Client: The target is a stress-response A/B barrel domain-containing protein, with the sequence: MIKHVVMWEFKDQAAGNTKEENIELAAEKLCSLKDLVEQIKFLEVGKNINQSGAAYELVLITEFESSADLDQYQIHPEHEKVKTFIGEVAAKRVLVDYEK

The starting antibody Fv is: VH: QVQLVQSGAEVKKPGASVKVSCKASGYDFHMFRISWVRQAPGQGIEWMGWINQFMGRTNYAQKVQGRVTMTTDRSTSTAYMDLRSLRSDDTAVYYCARMVLYFFDDPKSPYSMDVWGQGTTVTVSS VL: DVVMTQSPLSLPVTLGQPASISCRSSQSLDPDGGLAFLNWFQQRPGQSPRRLIYKISNRDSGVPDRFSGSGSGTDFTLKISRVEAEDVGFYYCMQLNLRYATFGGGTKVEIK

Backbone model:
Amino acid sequence: MIKHVVMWEFKDQAAGNTKEENIELAAEKLCSLKDLVEQIKFLEVGKNINQSGAAYELVLITEFESSADLDQYQIHPEHEKVKTFIGEVAAKRVLVDYEK
Amino acid sequence: QVQLVQSGAEVKKPGASVKVSCKASGYDFHMFRISWVRQAPGQGIEWMGWINQFMGRTNYAQKVQGRVTMTTDRSTSTAYMDLRSLRSDDTAVYYCARMVLYFFDDPKSPYSMDVWGQGTTVTVSS
Amino acid sequence: DVVMTQSPLSLPVTLGQPASISCRSSQSLDPDGGLAFLNWFQQRPGQSPRRLIYKISNRDSGVPDRFSGSGSGTDFTLKISRVEAEDVGFYYCMQLNLRYATFGGGTKVEIK
């Protein structure tokens, strides 16, 4: 199993929306991928509750059976739509992929 | 199957409060907003507000601002609408509805209300 | 806030004939403007509202193809190509953006 973990910070305002609106939109669009991308075996979206300056604002945690399935996810048309939106509204993105 | 099941009918006197419950099943309750609306006898549908438990936010319609509180209990998958200082014109059927984002390619797509509770009749009379 | 205006308020229709319900918004609901899209609901007598149409023209699951939605900007229409007895009831348009929902005043469809 491969774990794919992504975290974002968001712009204060983008796409005509506030930061809070864009966090909510991103979370819901990411959550929808579970039903649209068959390679996803687990998907969780979490909102940050830490108030420190080190904290990011949203996390995606996904699991895949193999690196090949992760590659299929990353090129999936539905993933590309979500990536395009998040790319417009996010300020920073970090990720960790690891074998579990 | 997604279901919203509401609490039973209430009869209240003017000045009292009512708390309507909406128990959800069949989906990840925490991830979706719940909207509350009401319908007075022979009238149209009036939006009262929504609660977004994932973001920890609410937004109430101006008509009920200051008199309504919407809450959730994640452990029981239940949403609550508490309406205070009841008046006779608060007599209505109260509905909860799940709000969902459409699954499509428009990044600005809005929510919809795809599943509704069965309604809770609240009667305010002296 | 966006105000939704429906017409007519009452729509008596002969069985088997078409029906058309109009909904107008006080502000544009264009997707490019970042505003919410239009939805249509049916409420049969004694029942909860049921979603018919979302995103202006998409029929919900189980909705007969005699129902269609159209429109853009501020003007939207729900059409029933051939009214059946089971179509009696109230119809509501709704806009739902990121912040609030607004319903039209409703249209009563009845067989004359």

Consultant: The structures and binding changes here are computational predictions, not observations.

Client: Numbering each chain sequentially, what's the verdict on heavy L101H?

Consultant: Unfavourable, with weaker predicted binding. Heavy Leu101, in CDR-H3, rests against target Leu25, Glu28 and Lys29. The mutant has no reliable pose, but a polar ring may suit those aliphatic surfaces less well. The starting design remains the running best.

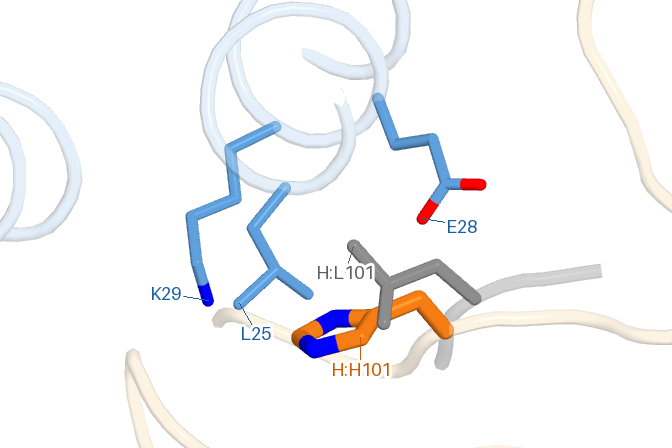
Heavy L101H, with the old side chain gray, the new one orange, and target Leu25, Glu28 and Lys29 blue. Each close-up shows one of several predicted models, with close polar atoms joined by dashes; a bond that most other predictions lack is treated as absent in the text.

Client: Is heavy R33Y/N52V/F54G/R57K bad news for binding?

Consultant: Yes, predicted binding suffers. Heavy Arg33 salt-bridges target Glu24, which heavy Asn52 also hydrogen-bonds. Heavy Phe54 covers target Ala27, Val45, Gly46, Lys47 and Leu58, and heavy Arg57 meets target Glu20. The mutant can't be placed confidently, but losing a charge, an amide and a ring could each matter.

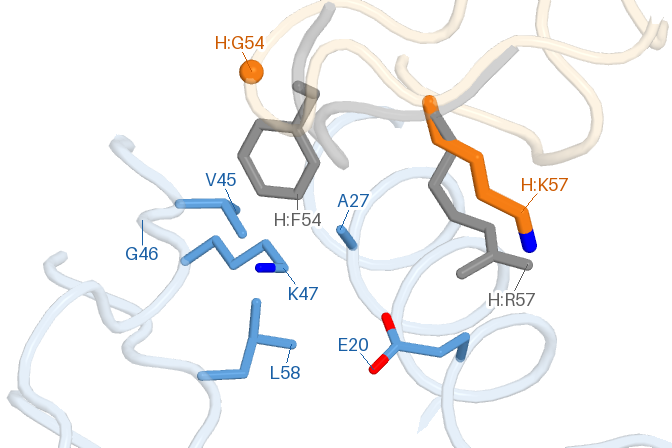
Heavy F54G/R57K overlaid on the earlier pose, with target Glu20, Ala27, Val45 and Lys47.

Client: Should I expect heavy F54W/D105N/K108R with light R99N to boost binding?

Consultant: No, expect a decline. Heavy Asp105 contacts target Lys81, heavy Lys108 grazes target Ala15, and light Arg99 salt-bridges target Glu21. The new pose is uncertain. Neutralising that arginine or enlarging heavy Phe54 might be responsible.

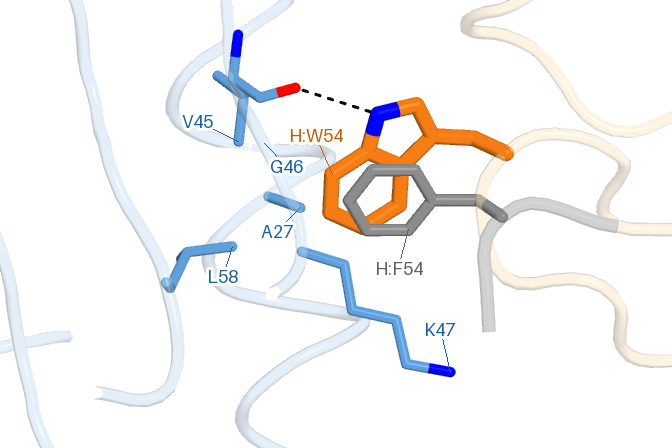
Heavy F54W with target Ala27, Val45, Gly46, Lys47 and Leu58.

Client: Does heavy F54E/M55H/P107R with light R99Q help or hurt?

Consultant: It's predicted to hurt. Heavy Met55 lies against target Glu20, Ile23, Glu24 and Lys47, while heavy Pro107 skims target Lys29 and Phe85. No dependable pose emerges. Making two hydrophobic CDR-H2 residues polar is a plausible cost, as is removing light Arg99's charge.

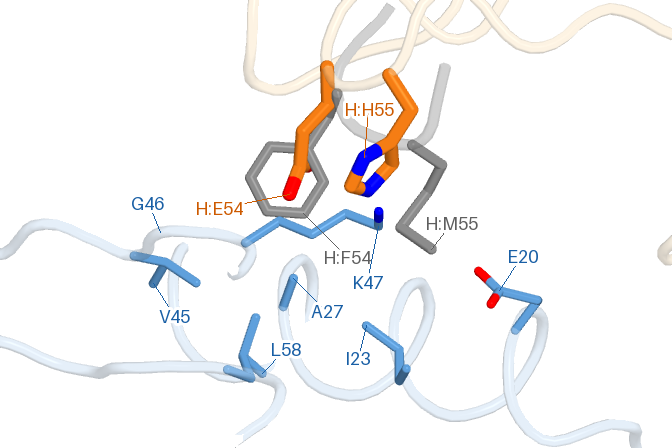
Heavy F54E/M55H overlaid on the earlier pose, with target Glu20, Ile23, Val45 and Lys47.

Client: Is heavy F54D/L101G/F103Y likely to hurt the interaction?

Consultant: Yes, it's expected to. Heavy Phe103 only brushes target Ser32, whereas heavy Phe54 and Leu101 supply hydrophobic packing that aspartate and glycine probably can't replace. The mutant's own contacts are uncertain.

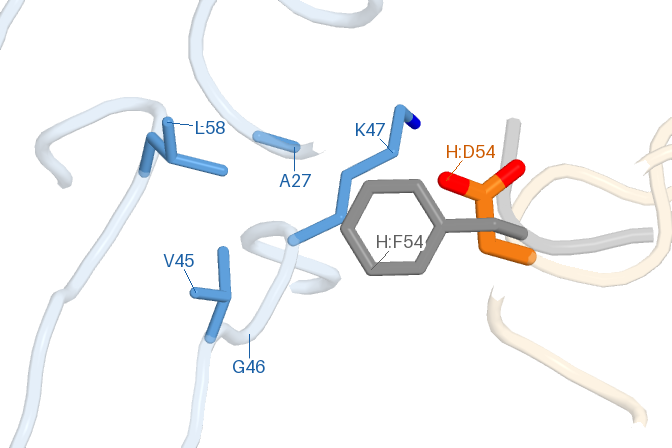
Heavy F54D overlaid on the earlier pose, with target Ala27, Val45, Lys47 and Leu58.

Client: Is the mutant combining heavy R57L/D105S/K108L with light L98Y worth pursuing?

Consultant: No, it's predicted to bind worse. The heavy mutations remove charges beside target Glu20, Lys81 and Ala15, respectively. Light Leu98, in CDR-L3, sits on target Glu21 and Leu25, where tyrosine may be too bulky. Without a trustworthy pose, the cause stays open.

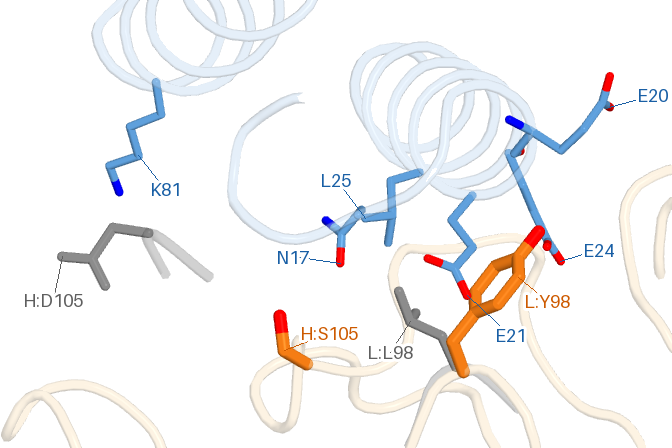
Light L98Y and heavy D105S overlaid on the earlier pose, with target Glu21, Leu25 and Lys81.

Client: What's the verdict on light G33F?

Consultant: Unfavourable: computed binding weakens. Light Gly33, in CDR-L1, has no lasting target contact and the mutant has no clear pose, so contacts don't explain it. The loop may need glycine's flexibility.

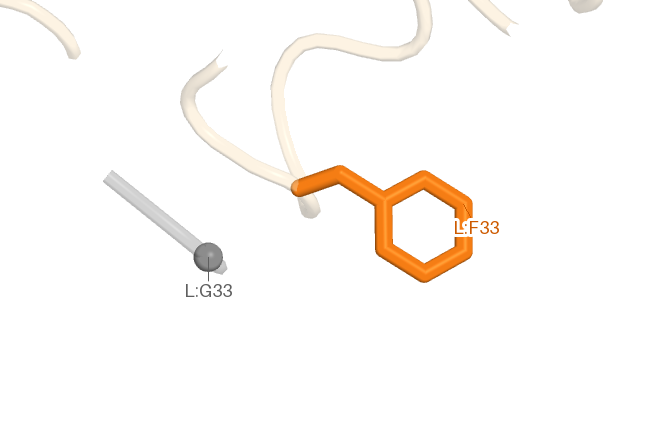
Light G33F, with no target residue close enough to draw.

Client: Is heavy N52S/Y111K with light D32G/L98I bad news?

Consultant: No, good news: predicted binding rises sharply, making this the running best. Heavy Ser52 keeps the hydrogen bond to target Glu24, and light Ile98 still meets target Glu21 and Leu25. Heavy Lys111 gives up tyrosine's hydrogen bonds to target Glu24 and Glu28, while light position 32 stays out of steady contact.

The pose shifts, adding packing of heavy Met31, Phe32 and Arg33 against target Ala27, Glu28 and Glu24, respectively. That closer fit of CDR-H1 to the helix may explain the gain, though no single mutation can be credited.

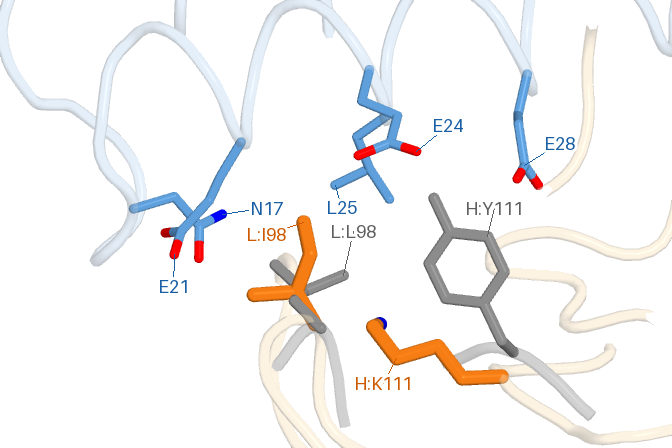
Light L98I and heavy Y111K with target Asn17, Glu21, Glu24, Leu25 and Glu28.

Client: Should I expect a boost from adding heavy P107L?

Consultant: No, expect a steep decline. The proline has no stable contact here, and leucine merely grazes target Leu36. Heavy Lys111 gains a salt bridge to target Asp35, but heavy Phe32 and Arg33 lose their packing against target Glu28 and Glu24. Proline may hold CDR-H3 in a shape that supports that packing.

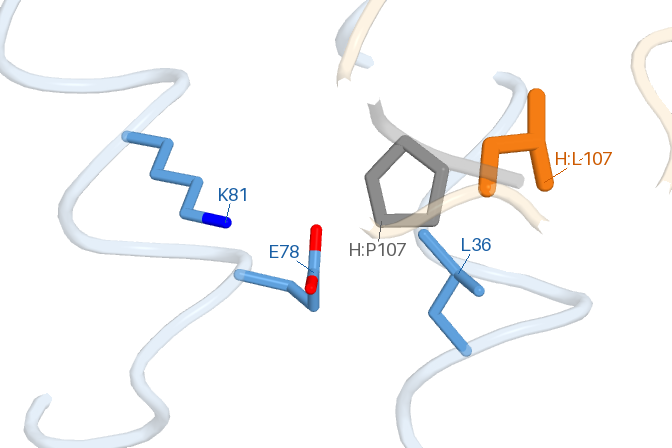
Heavy P107L with target Leu36, Glu78 and Lys81.

Client: Does heavy M55F/F104Y with light G34D help or hurt?

Consultant: It hurts predicted binding badly. Heavy Met55 is closely packed, whereas heavy Phe104 lacks a steady partner and light Gly34 just brushes target Asn17. A rigid ring may not fit methionine's place, but the pose is unreliable and any of the mutations could contribute.

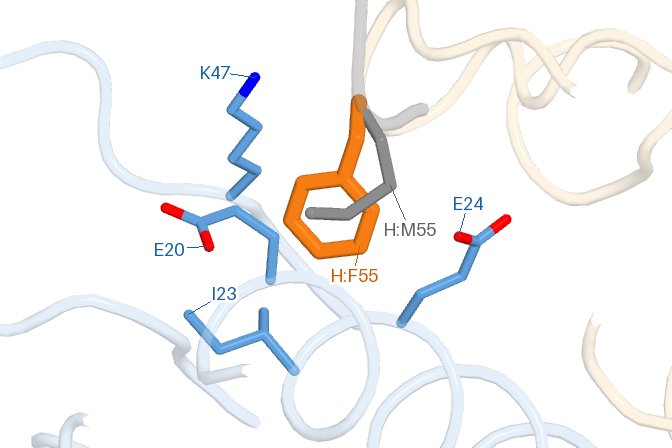
Heavy M55F with target Glu20, Ile23, Glu24 and Lys47.

Client: Could you tell me whether heavy F104S is likely to hurt?

Consultant: Yes, it's predicted to. Unlike phenylalanine, serine hydrogen-bonds target Glu78, and heavy Asp106 now reaches target Leu36. However, heavy Phe32 comes off target Glu28, which may outweigh both gains.

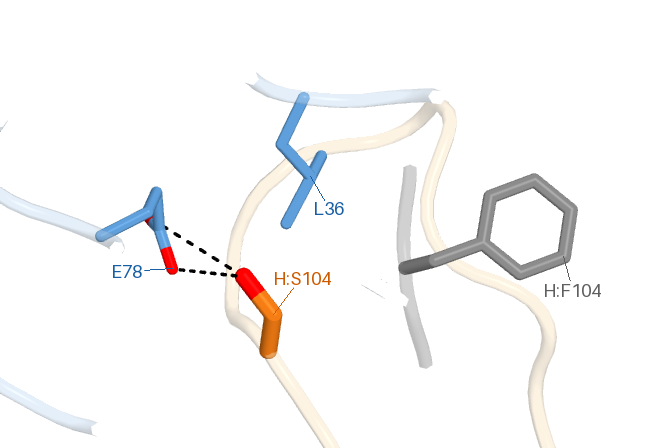
Heavy F104S, the old binder overlaid on the new pose, with target Leu36 and Glu78.

Client: Is the heavy V100I mutant worth pursuing?

Consultant: No, its modelled binding is worse. Both side chains only skim target Glu28, so the contacts offer no explanation.

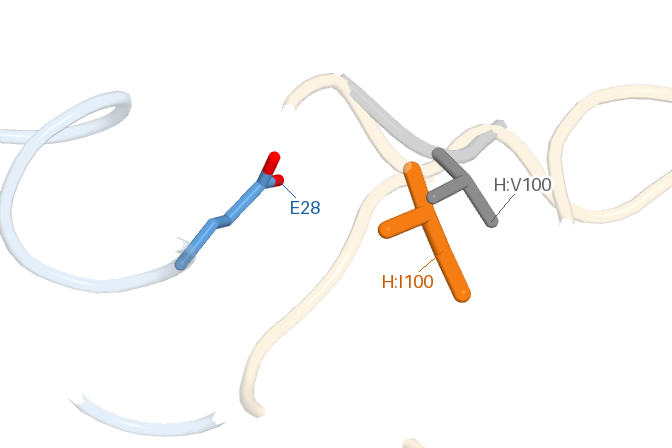
Heavy V100I with target Glu28.

Client: What's the verdict on heavy M31Y/D106N/D114H?

Consultant: Favourable: predicted binding improves, and this becomes the running best. Heavy Tyr31 loses methionine's contact with target Ala27, keeps target Cys31 and Val45, and hydrogen-bonds the latter's backbone. Heavy Asn106, unlike the aspartate, rests on target Leu36 and hydrogen-bonds Glu78, plausibly because a neutral amide escapes repulsion. Heavy position 114 has no steady contact either way.

Heavy Phe32 also gains target Cys31, and heavy Phe104 gains target Leu36 and Val82. The mutations' separate shares are unknown.

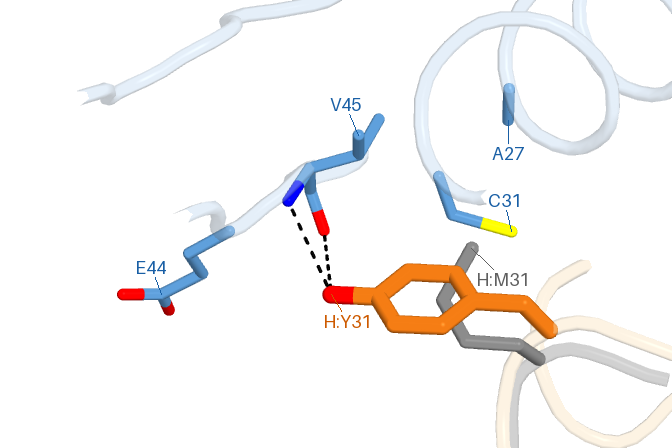
Heavy M31Y with target Ala27, Cys31, Glu44 and Val45.

Client: Is heavy F32Y/F54Y/D105S with light L35Y bad news?

Consultant: Yes, computed binding suffers. Heavy Tyr54 hydrogen-bonds the backbone of target Val45 and Lys47, but loses phenylalanine's packing against target Val45, Gly46 and Leu58. Heavy Ser105 hydrogen-bonds target Lys81, previously just grazed, and light Tyr35 touches target Asn17 as well as Leu25.

Meanwhile, heavy Tyr32, Phe104 and Pro110 lose target Cys31, Val82 and Ser32, respectively, and heavy Asn106 loses its bond to target Glu78. The new contacts apparently don't repay these losses.

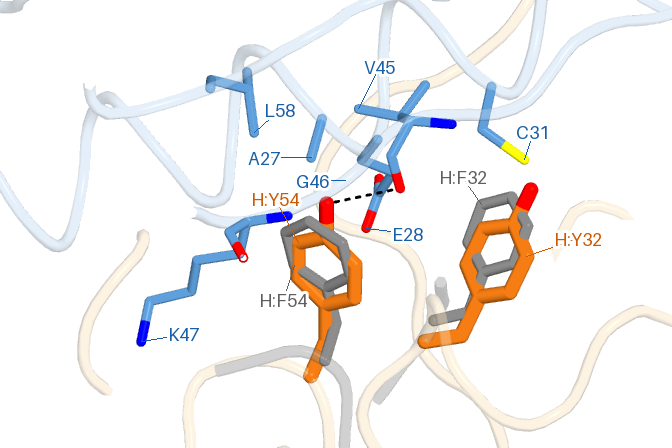
Heavy F32Y/F54Y with target Ala27, Glu28, Cys31, Val45 and Lys47.

Client: Should I expect heavy Y31L/S52N/N106D to boost binding?

Consultant: No, expect a large decline. Heavy Leu31 touches target Cys31 and Leu43 but lacks tyrosine's bond to target Val45. Heavy Asn52 still bonds target Glu24, while heavy Asp106 puts a like charge beside target Glu78. Heavy Phe103 gains target Ser32, but heavy Phe32 loses target Glu28 and Cys31, and heavy Phe54 loses target Val45. Repulsion and looser packing probably both contribute.

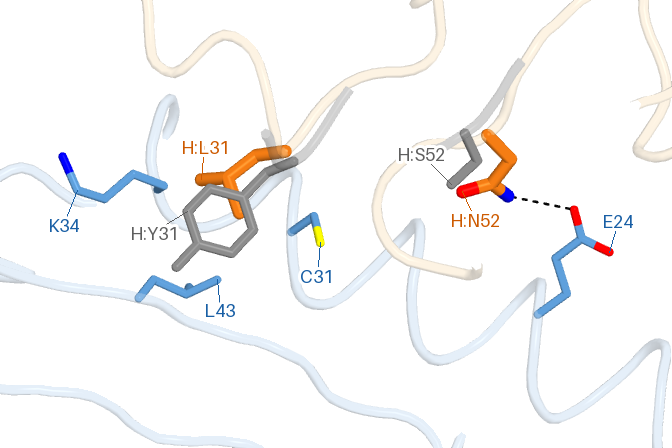
Heavy Y31L/S52N, the old binder overlaid on the new pose, with target Glu24, Cys31, Lys34 and Leu43.

Client: Does heavy F104P help or hurt?

Consultant: It helps predicted binding and becomes the running best. Phenylalanine touches target Lys29, Ser32, Leu36 and Val82, and proline keeps only Leu36. Heavy Phe32 and Pro110 also lose target Cys31 and Ser32, respectively. Contacts don't explain the gain, though proline may stiffen CDR-H3 in a useful shape.

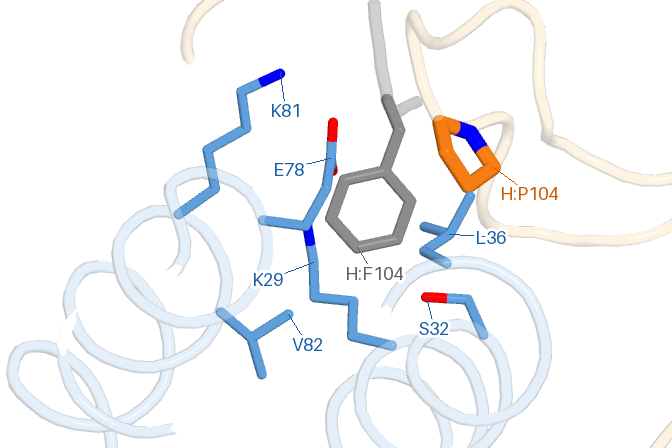
Heavy F104P with target Lys29, Ser32, Leu36 and Val82.

Client: Is heavy M55R likely to hurt the interaction?

Consultant: Yes, the prediction is far worse. Arginine salt-bridges target Glu20, but sits near the positive target Lys47 and loses methionine's packing against target Ile23 and Glu24. Heavy Arg33 and Phe54 lose packing too. These costs seem to outweigh new links from heavy Arg57 to target Glu24 and from light Arg99 to target Gly16's backbone.

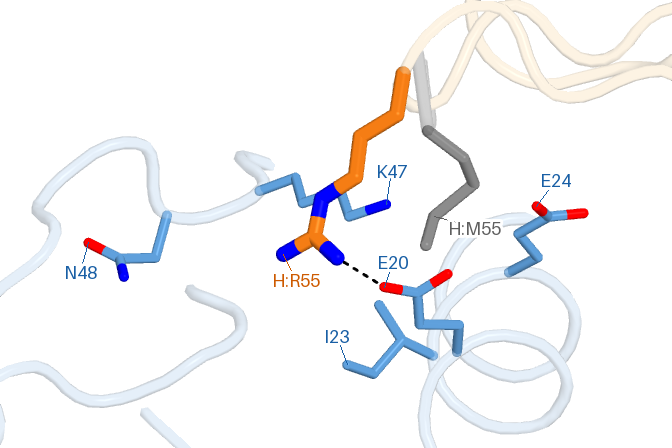
Heavy M55R with target Glu20, Ile23, Glu24, Lys47 and Asn48.

Client: Is heavy W50S/M55Y/P104S with light L35I worth pursuing?

Consultant: No, it's predicted to bind far worse. Heavy Tyr55 keeps methionine's partners, but heavy Ser50 loses a faint touch on target Glu24, and light Ile35 loses target Leu25. Heavy Ser104 stays on target Leu36 and, with heavy Tyr102, hydrogen-bonds target Glu78 in place of heavy Asn106. Heavy Phe32 regains target Cys31, while heavy Leu101 loses target Glu24. Poorer helix packing or a floppier loop could be responsible.

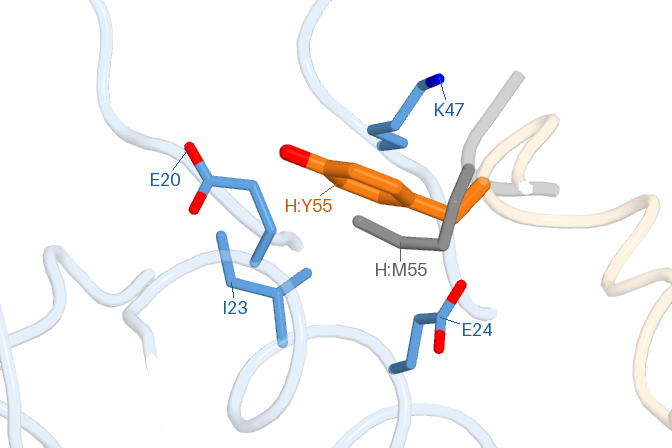
Heavy M55Y with target Glu20, Ile23, Glu24 and Lys47.

Client: Which design comes out best overall?

Consultant: The one carrying heavy M31Y/N52S/F104P/D106N/Y111K/D114H and light D32G/L98I. It is predicted to bind far better than the start, with a confidently modelled interface. Its sequence is: VH: QVQLVQSGAEVKKPGASVKVSCKASGYDFHYFRISWVRQAPGQGIEWMGWISQFMGRTNYAQKVQGRVTMTTDRSTSTAYMDLRSLRSDDTAVYYCARMVLYFPDNPKSPKSMHVWGQGTTVTVSS VL: DVVMTQSPLSLPVTLGQPASISCRSSQSLDPGGGLAFLNWFQQRPGQSPRRLIYKISNRDSGVPDRFSGSGSGTDFTLKISRVEAEDVGFYYCMQLNIRYATFGGGTKVEIK

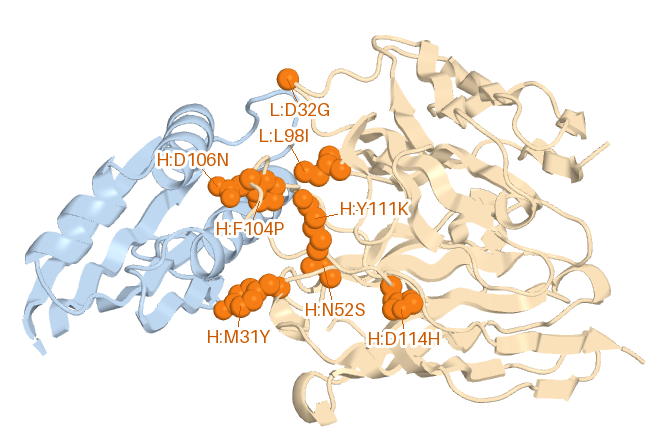
The final complex, with the target pale blue, the binder pale orange, and side chains that differ from the start as orange spheres.

Client: What does this target want from a binder?

Consultant: The predictions favour positive charges and hydrogen-bond donors along its acidic helix: light Arg99 for target Glu21, heavy Arg33 and Ser52 for target Glu24, and the backbone of heavy Leu101 and Tyr102 for target Glu28.

Around these they favour hydrophobic packing. Heavy Phe54 and the flexible Met55 span helix and strand, heavy Phe32 and Leu101 lie on target Glu28, and light Leu35 and Ile98 cover target Leu25. Heavy Tyr31 against target Val45 and neutral heavy Asn106 beside target Glu78 look useful, though neither is tested alone. Single mutations support proline at heavy 104 and 107.

They disfavour like charges near target Lys47 or Glu78, and every mutant replacing heavy Phe54, Met55 or Leu101 fares worse, albeit mostly alongside other mutations. Avoid chasing an extra hydrogen bond or salt bridge for its own sake, since several mutants gain one, shed packing elsewhere, and are predicted to bind more weakly.